# Mutating a minibinder against a SpoVG family protein

The target was a SpoVG family protein from Candidatus Aminicenantes bacterium.

Target sequence: MIHTQTEKPKPKIEIVGIYPEKRRPNAVATFHVYLVDKDIDIRGGVIYRLPSGKYFIQMPQGSGSDEVTGKRICFPTISFTDAEYEREVRREVIRQVLKELETMTFD

Starting binder: MSKEEEELVESLMEALSPVISKEPKERRRARRFIEQVAQSKNGKKMVESPEGRELLINLIASAIQSGRQDDFLEALN

Modelled complex:
């Protein structure tokens, strides 16, 4: 029988580094995360705390110029084709970053 | 929508034009998303400064390009 696992693997991630961000509004930290189950190393993601008090993750961005307007544009350099997987990664990154930040000094 | 909110929507639509599909149906969907952001208390708070406005534009673009518009709205509110 050729049948995949009945269990859905969940993302397994390791926070490799959390780098507090002080210069940008609402930015909490940049993060470096390793996706253990995919063997993929992601650097340069940003976690923002919005005025609601909730968080939003921006995956690493590149920048360029729009050919028509000449304006600077940003675009993700890493994307997921599996939206459910991405949602779980985003949730787990937020959970682990916030947990780590809680243990940091208030100074 | 108020006149101030309509003006904000038009400003955001222009700034985000590089990431908005030109397909009419998709453009309308993007506009509705931007309208929800412009009507939100926290979206309005972000645009009170030039730095906050630039960040909001960046995050809206990120949400559109990743298909995370609903997640962004939830976090914004």
């Amino acid at each position: 029988m050729i049948h995949t696992q009945t269990e859905k693997p969940k993302p397994k991630i390791e926070i490799v580094g959390i780098y507090p961000e002080k210069r940008r509004p609402n930015a909490v930290a940049t993060f470096h995360v390793y996706l253990v189950d995919k063997d993929i190393d992601i650097r340069g993601g940003v976690i923002y705390r919005l005025p609601s008090g909730k968080y939003f993750i921006q995956m690493p961005q590149g920048s360029g110029s729009d050919e028509v307007t000449g304006k600077r544009i940003c675009f993700p350099t890493i994307s997921f084709t599996d939206a459910e997987y991405e949602r779980e990664v985003r949730r787990e990154v937020i959970r682990q970053v916030l947990k780590e930040l809680e243990t940091m000094t208030f100074d | 929508m108020s006149k101030e909110e309509e003006e904000l929507v038009e400003s955001l639509m222009e700034a985000l034009s590089p990431v908005i599909s030109k397909e009419p149906k998709e453009r309308r969907r993007a506009r509705r998303f931007i309208e929800q952001v412009a009507q939100s208390k926290n979206g309005k708070k972000m645009v009170e400064s030039p730095e906050g406005r630039e960040l909001l534009i960046n995050l809206i673009a990120s949400a559109i390009q990743s298909g995370r518009q609903d997640d962004f709205l939830e976090a914004l509110n």

All structures here were predicted, and every outcome reflects a computed assessment of the interface rather than a measurement.

## 1. Positions 55 and 68

The first mutant changed L to D at position 55 (helix 4) and R to H at position 68 (helix 5). L55 had rested against target P25, N26 and Y48. R68 had touched target A83 and paired with E86, close to the like charges of R87 and R90.

The pair was computed to be favorable and became the template. D55 kept the leucine's partners, adding a salt bridge to target R24 and a hydrogen bond to the N26 backbone. H68 met target F56 and hydrogen-bonded to E86 and R90. Both mutations plausibly suited their positively charged surroundings.

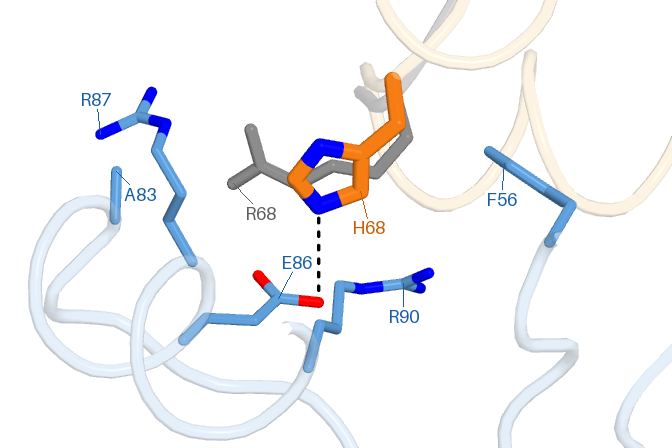
R to H at position 68 near target F56, E86, R87 and R90, with the old side chain gray, the new one orange and target residues blue. Only one of the repeated predictions is pictured each time, with dashes for its possible hydrogen bonds; the description keeps to bonds found in a majority of the models.

## 2. Positions 52 and 55

Helix 4 took G to N at position 52 and D to A at position 55. G52 had grazed target P25 and N26, while D55 had bonded to R24 and N26.

This mutant scored below the template. N52 remained peripheral and A55 only brushed the loop, so losing the aspartate's bonds was the likely cost.

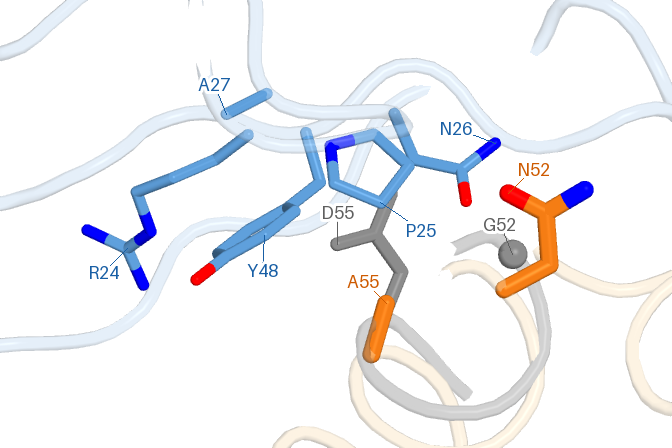
D to A at position 55 and G to N at position 52, beside target R24, P25 and N26.

## 3. Positions 46 and 59

Next came M to L at position 46 (helix 3) and L to M at position 59 (helix 4). M46 had spanned target N26, L50 and P51, and L59 had touched Y48 and F56.

The mutations were predicted to be tolerated, leaving the template unchanged. L46 retained only target P51, whereas M59 added L50, so these hydrophobic swaps may have offset each other.

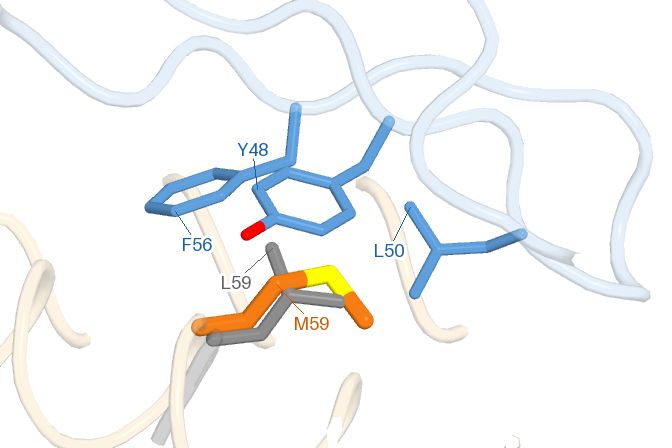
L to M at position 59, with target Y48, L50 and F56.

## 4. Positions 51 and 72

This mutant combined E to D at position 51 (helix 4) with F to M at position 72 (helix 5). E51 had adjoined target P25, and F72 had covered L50 and F56.

The combination was computed to be unfavorable. D51 gained a salt bridge to target R24, but M72 lost L50. Poorer coverage of that hydrophobic patch may have outweighed the new pairing.

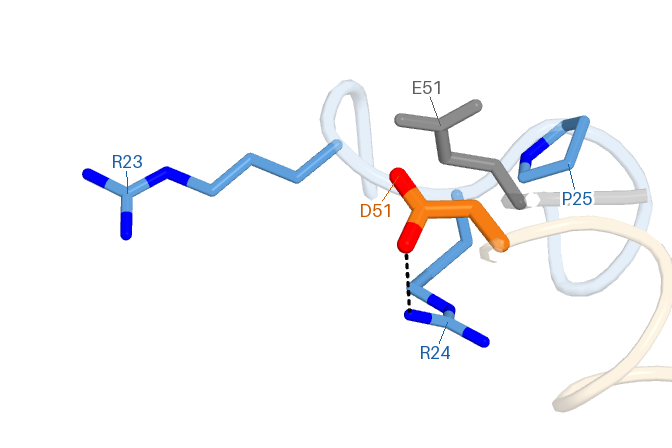
E to D at position 51, beside target R23, R24 and P25.

## 5. Positions 58 and 68

The mutations were N to S at position 58 (helix 4) and H to M at position 68. N58 had skimmed target R24, Y48 and Q58. H68 had touched target F56 and bonded to E86 and R90.

The mutant scored far above the template and replaced it. S58 hydrogen-bonded to target Q58 through both backbone and side chain. M68 lay along target F56, E86, R87 and R90, and binder S66 gained a hydrogen bond to R90. Methionine may have suited the aromatic ring and the arginines' hydrocarbon stems, though either mutation could have driven the gain.

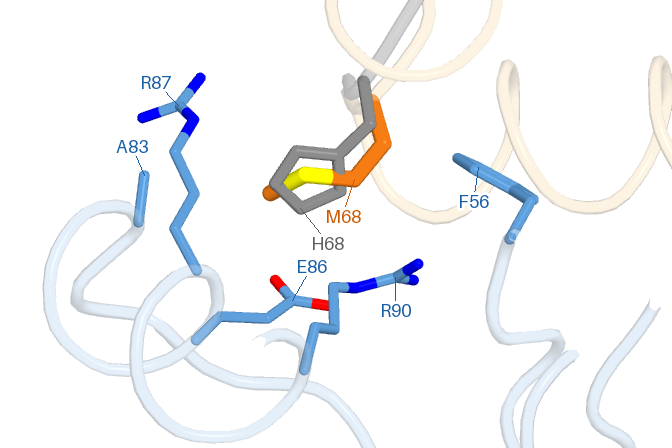
H to M at position 68, among target F56, E86, R87 and R90.

## 6. Positions 29 and 68

R to D at position 29 (helix 2) accompanied M to Q at position 68. R29 had no lasting target contact, while M68 had reached target F56, E86, R87 and R90.

Together they were predicted to be damaging. D29 also made no stable contact, and Q68 kept only target F56 and R90. The polar amide probably fitted less well, although an indirect effect of D29 remained possible.

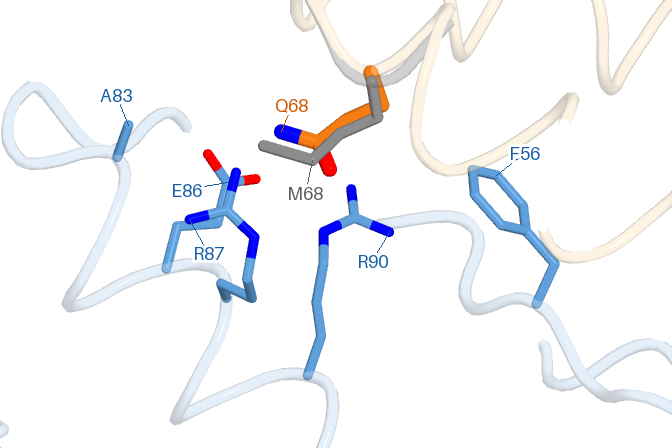
M to Q at position 68, near target F56, R87 and R90.

## 7. Positions 42 and 75

This mutant carried N to D at position 42 (helix 3) and A to H at position 75 (helix 5). N42 had touched target P51, and the A75 backbone had hydrogen-bonded to S52.

It scored far below the template. D42 formed hydrogen bonds to target S52, while H75 lost its bond there and met F56. Binder S66 also let go of target R90, suggesting that the bulkier histidine may have displaced helix 5.

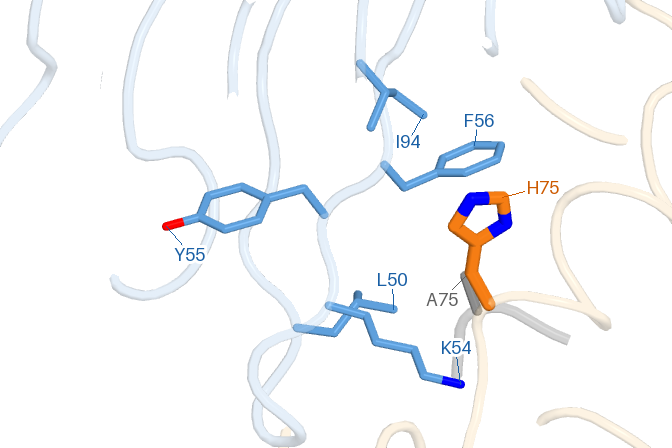
A to H at position 75, near target L50, K54 and F56.

## 8. Positions 45 and 71

K to L at position 45 (helix 3) joined D to E at position 71 (helix 5). K45 had leaned on target P51, and D71 had formed a salt bridge with R87.

The computed effect was neutral, so the template stayed. L45 only grazed the proline, and E71 preserved the bridge, suggesting that either acid could reach the arginine.

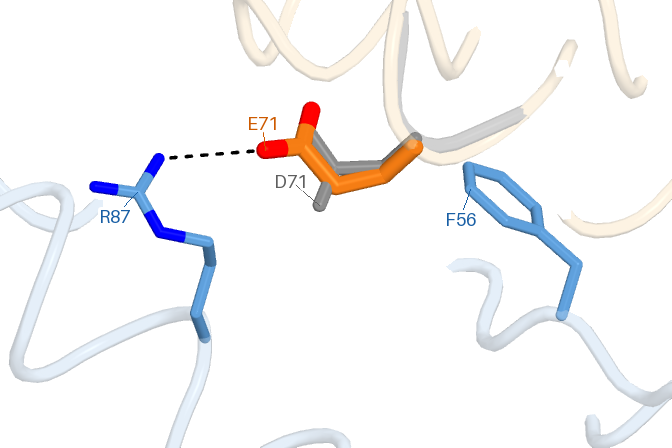
D to E at position 71, with target F56 and R87.

## 9. Positions 19 and 71

V to I at position 19 (helix 1) was paired with D to E at position 71. V19 had skirted target C74, while D71 had bridged to R87.

These mutations were predicted to be tolerated, without replacing the template. E71 again held the bridge, and I19 only brushed target I73 and C74, probably too lightly to matter.

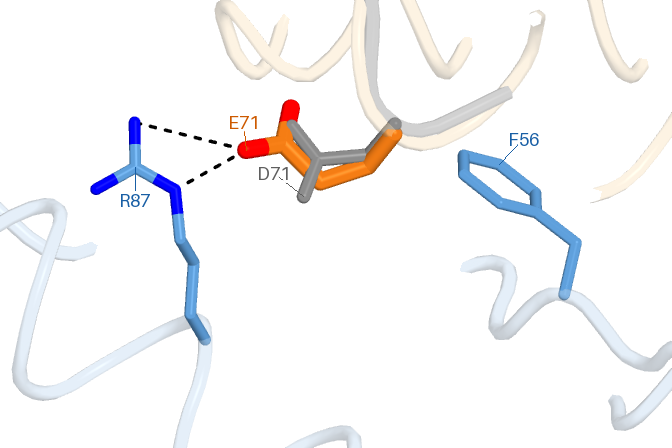
D to E at position 71, shown beside target R87 and F56.

## 10. Positions 54 and 55

Helix 4 received E to V at position 54 and D to F at position 55. E54 had been loosely near target R24, the salt-bridge partner of D55.

The result was computed to be unfavorable. V54 made no steady contact, and F55 touched target P25 and Y48 without bonding to R24 or N26. Aromatic bulk apparently could not replace negative charge here.

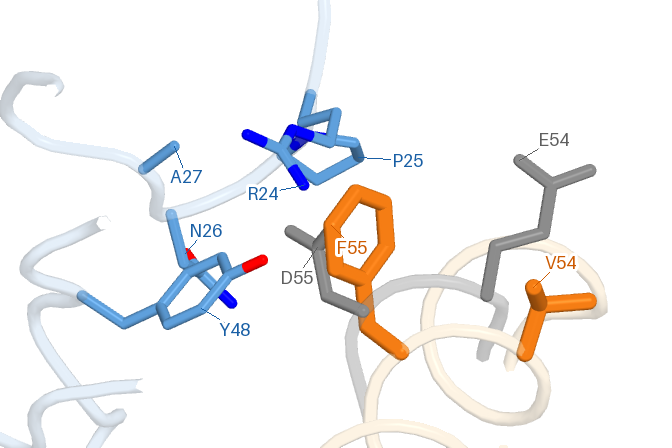
D to F at position 55 and E to V at position 54, near target R24, P25 and Y48.

## 11. Positions 42 and 76

The mutations were N to K at position 42 and L to I at position 76 (helix 5). N42 had contacted target P51, and L76 had contacted L50.

The mutant scored below the template. Both contacts survived and K42 added target S52, but binder K45 lost P51 and M46 lost L50. Helix 3 may have settled less snugly against the target.

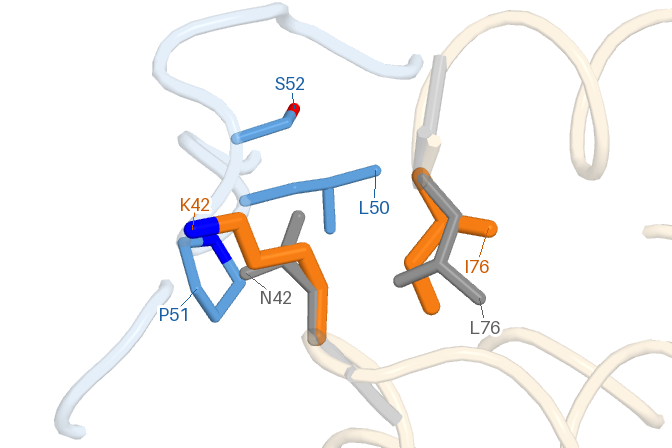
N to K at position 42 and L to I at position 76, around target L50, P51 and S52.

## 12. Positions 65 and 66

The end of helix 4 took Q to P at position 65 and S to N at position 66. Q65 had bonded to the target's C74 backbone and touched F75 and P76. S66 had bonded to target R90.

The pair was predicted to be damaging. Both new residues contacted only target P76. The lost hydrogen bonds were a likely cause, and proline may also have distorted the helix.

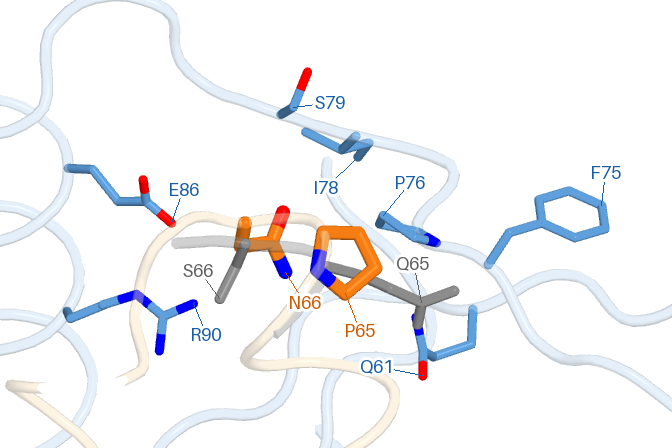
Q to P at position 65 and S to N at position 66, near target F75, P76 and R90.

## 13. Positions 45 and 51

This mutant joined K to L at position 45 with E to D at position 51. K45 had touched target P51, and binder E51 had touched target P25.

It scored about level with the template, which was retained. Both contacts persisted. With D51 apparently harmless here, M72 became the likelier cause of mutant 4's decline.

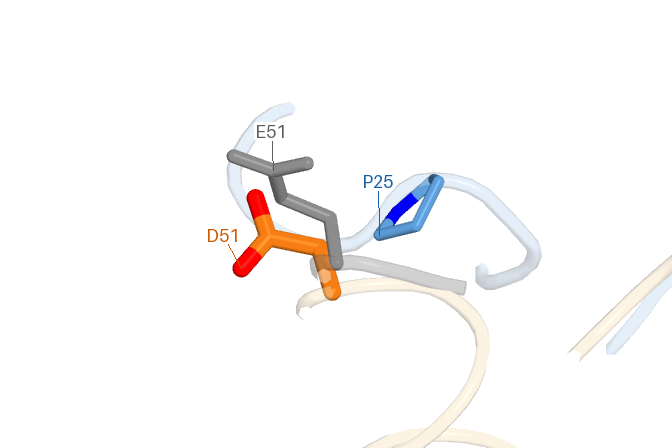
E to D at position 51, next to target P25.

## 14. Positions 65 and 72

Q to M at position 65 came with F to H at position 72. Q65 had engaged target C74, F75 and P76, and F72 had lain over L50 and F56.

The mutant was computed to be strongly unfavorable. Its placement on the target was too uncertain to read contacts. Methionine cannot form glutamine's amide hydrogen bonds, and histidine is more polar than phenylalanine, so either could have contributed.

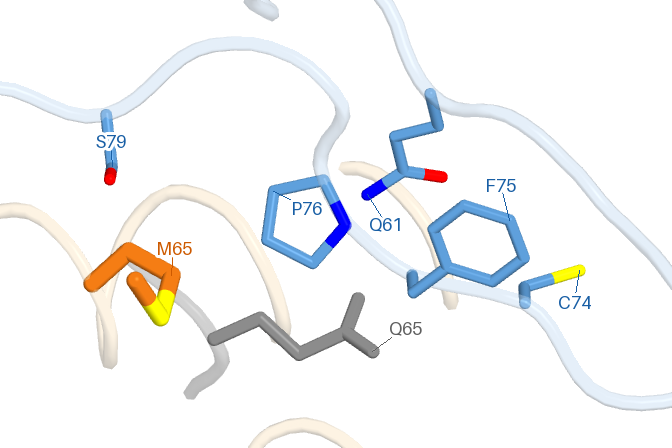
Q to M at position 65, with target C74, F75 and P76.

## 15. Positions 59 and 77

Next were L to P at position 59 and N to Y at position 77, the binder's last residue. L59 had rested on target Y48, while N77 had grazed S52 and K54.

They were predicted to be severely damaging. Both positions kept those partners, but binder D55 lost target Y48 and S58 lost its backbone bond to Q58. Proline probably disrupted the middle of helix 4.

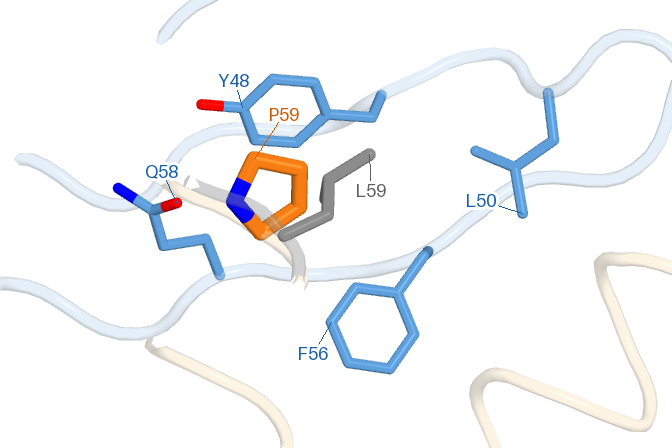
L to P at position 59, near target Y48, F56 and Q58.

## 16. Positions 55 and 76

This mutant had D to N at position 55 and L to M at position 76. D55 had bonded to target R24 and N26, and L76 had met L50.

It scored below the template. M76 kept its contact. N55 touched target Y48 and bonded to the P25 backbone but lost R24, again hinting that the charge mattered.

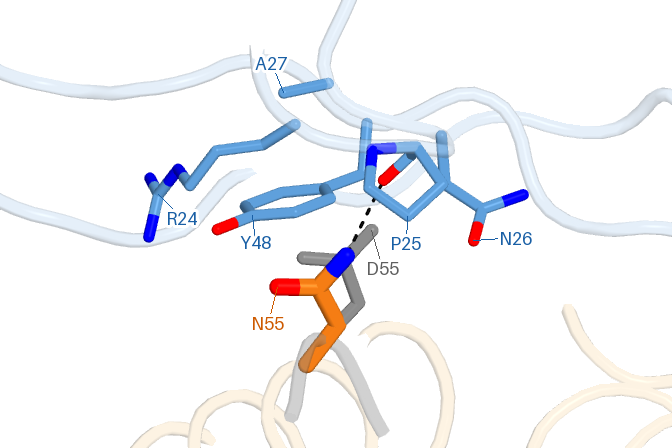
D to N at position 55, among target R24, P25, N26 and Y48.

## 17. Positions 46 and 77

M to Q at position 46 was combined with N to Y at position 77. M46 had spanned target N26, L50 and P51, and N77 had lightly touched S52 and K54.

The combination was computed to be unfavorable. Y77 stayed marginal, while Q46 hydrogen-bonded to target N26 and lost L50. Leucine had lost L50 too yet was tolerated, so polarity seemed the likelier problem.

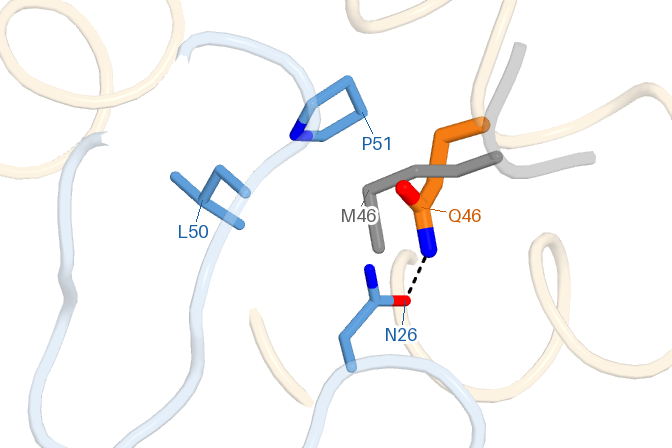
M to Q at position 46, beside target N26, L50 and P51.

## 18. Positions 18 and 58

The mutations were P to Q at position 18 (helix 1) and S to T at position 58. P18 had touched target I73, and S58 had hydrogen-bonded to target Q58.

Both together were predicted to be tolerated, and the template stood. Q18 kept its contact, but T58 lost the hydrogen bonds. Those bonds were perhaps dispensable, which pointed tentatively to M68 behind mutant 5's gain.

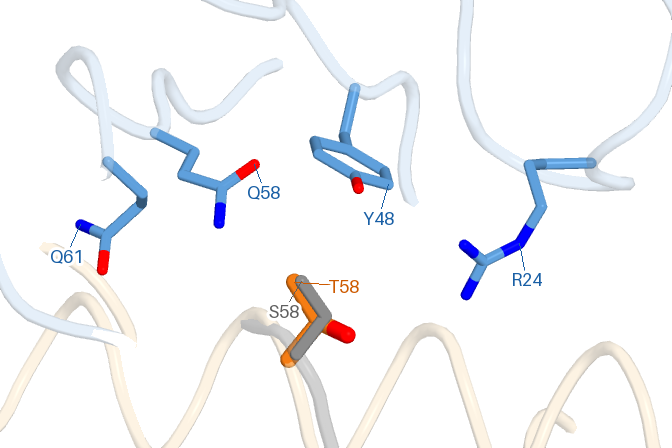
S to T at position 58, near target Y48, Q58 and Q61.

## 19. Positions 59 and 72

L to I at position 59 accompanied F to W at position 72. L59 had contacted target Y48, and F72 had contacted L50 and F56.

This mutant scored far below the template. I59 kept its partner, but W72 lost target L50, binder D55 lost contact with R24 and P25, and S58 lost a bond to Q58. The larger ring or the β-branched isoleucine may have shifted the helices.

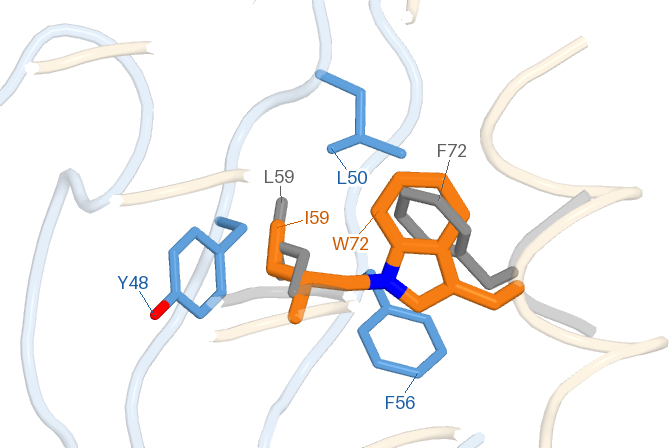
F to W at position 72 and L to I at position 59, with target Y48, L50 and F56.

## The resulting design

Mutant 5 was the best overall, carrying L to D at position 55, N to S at position 58 and R to M at position 68. It scored far above the starting binder, with a confidently predicted interface.

Final binder: MSKEEEELVESLMEALSPVISKEPKERRRARRFIEQVAQSKNGKKMVESPEGREDLISLIASAIQSGMQDDFLEALN

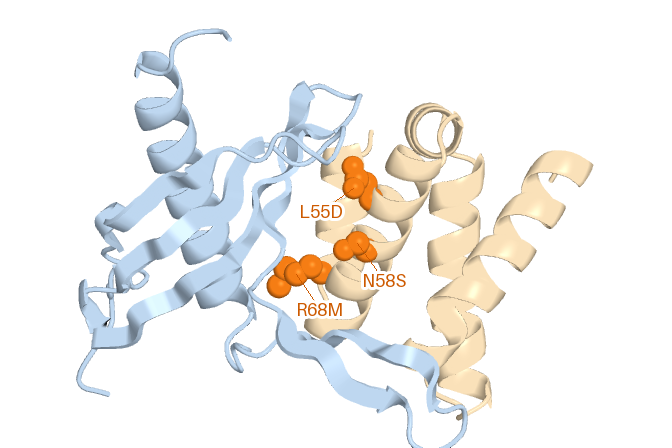
The final complex, with the target pale blue, the binder pale orange and side chains differing from the start as orange spheres.

## What the predictions favored

Because mutations came in pairs, single-position preferences remained inferences. Binder helices 4 and 5 carried most of the interface. The predictions favored aspartate at position 55, facing target R24 and N26, and methionine at position 68, beside target F56, R87 and R90. Either acid served at position 71, opposite target R87.

Around target Y48, L50 and F56, they favored hydrophobic residues of the right shape: phenylalanine at 72, leucine at 76, and leucine or methionine at 46 and 59. They also supported keeping Q65 and S66 for their hydrogen bonds, serine or threonine at 58, N42 and the small A75. Binder positions 18, 19, 45 and 51 accepted the substitutions tried.

The changes to avoid were removing the charge at 55, placing glutamine at 46 or 68, replacing F72 and putting proline into helix 4. A new hydrogen bond or salt bridge alone did not ensure better predicted binding.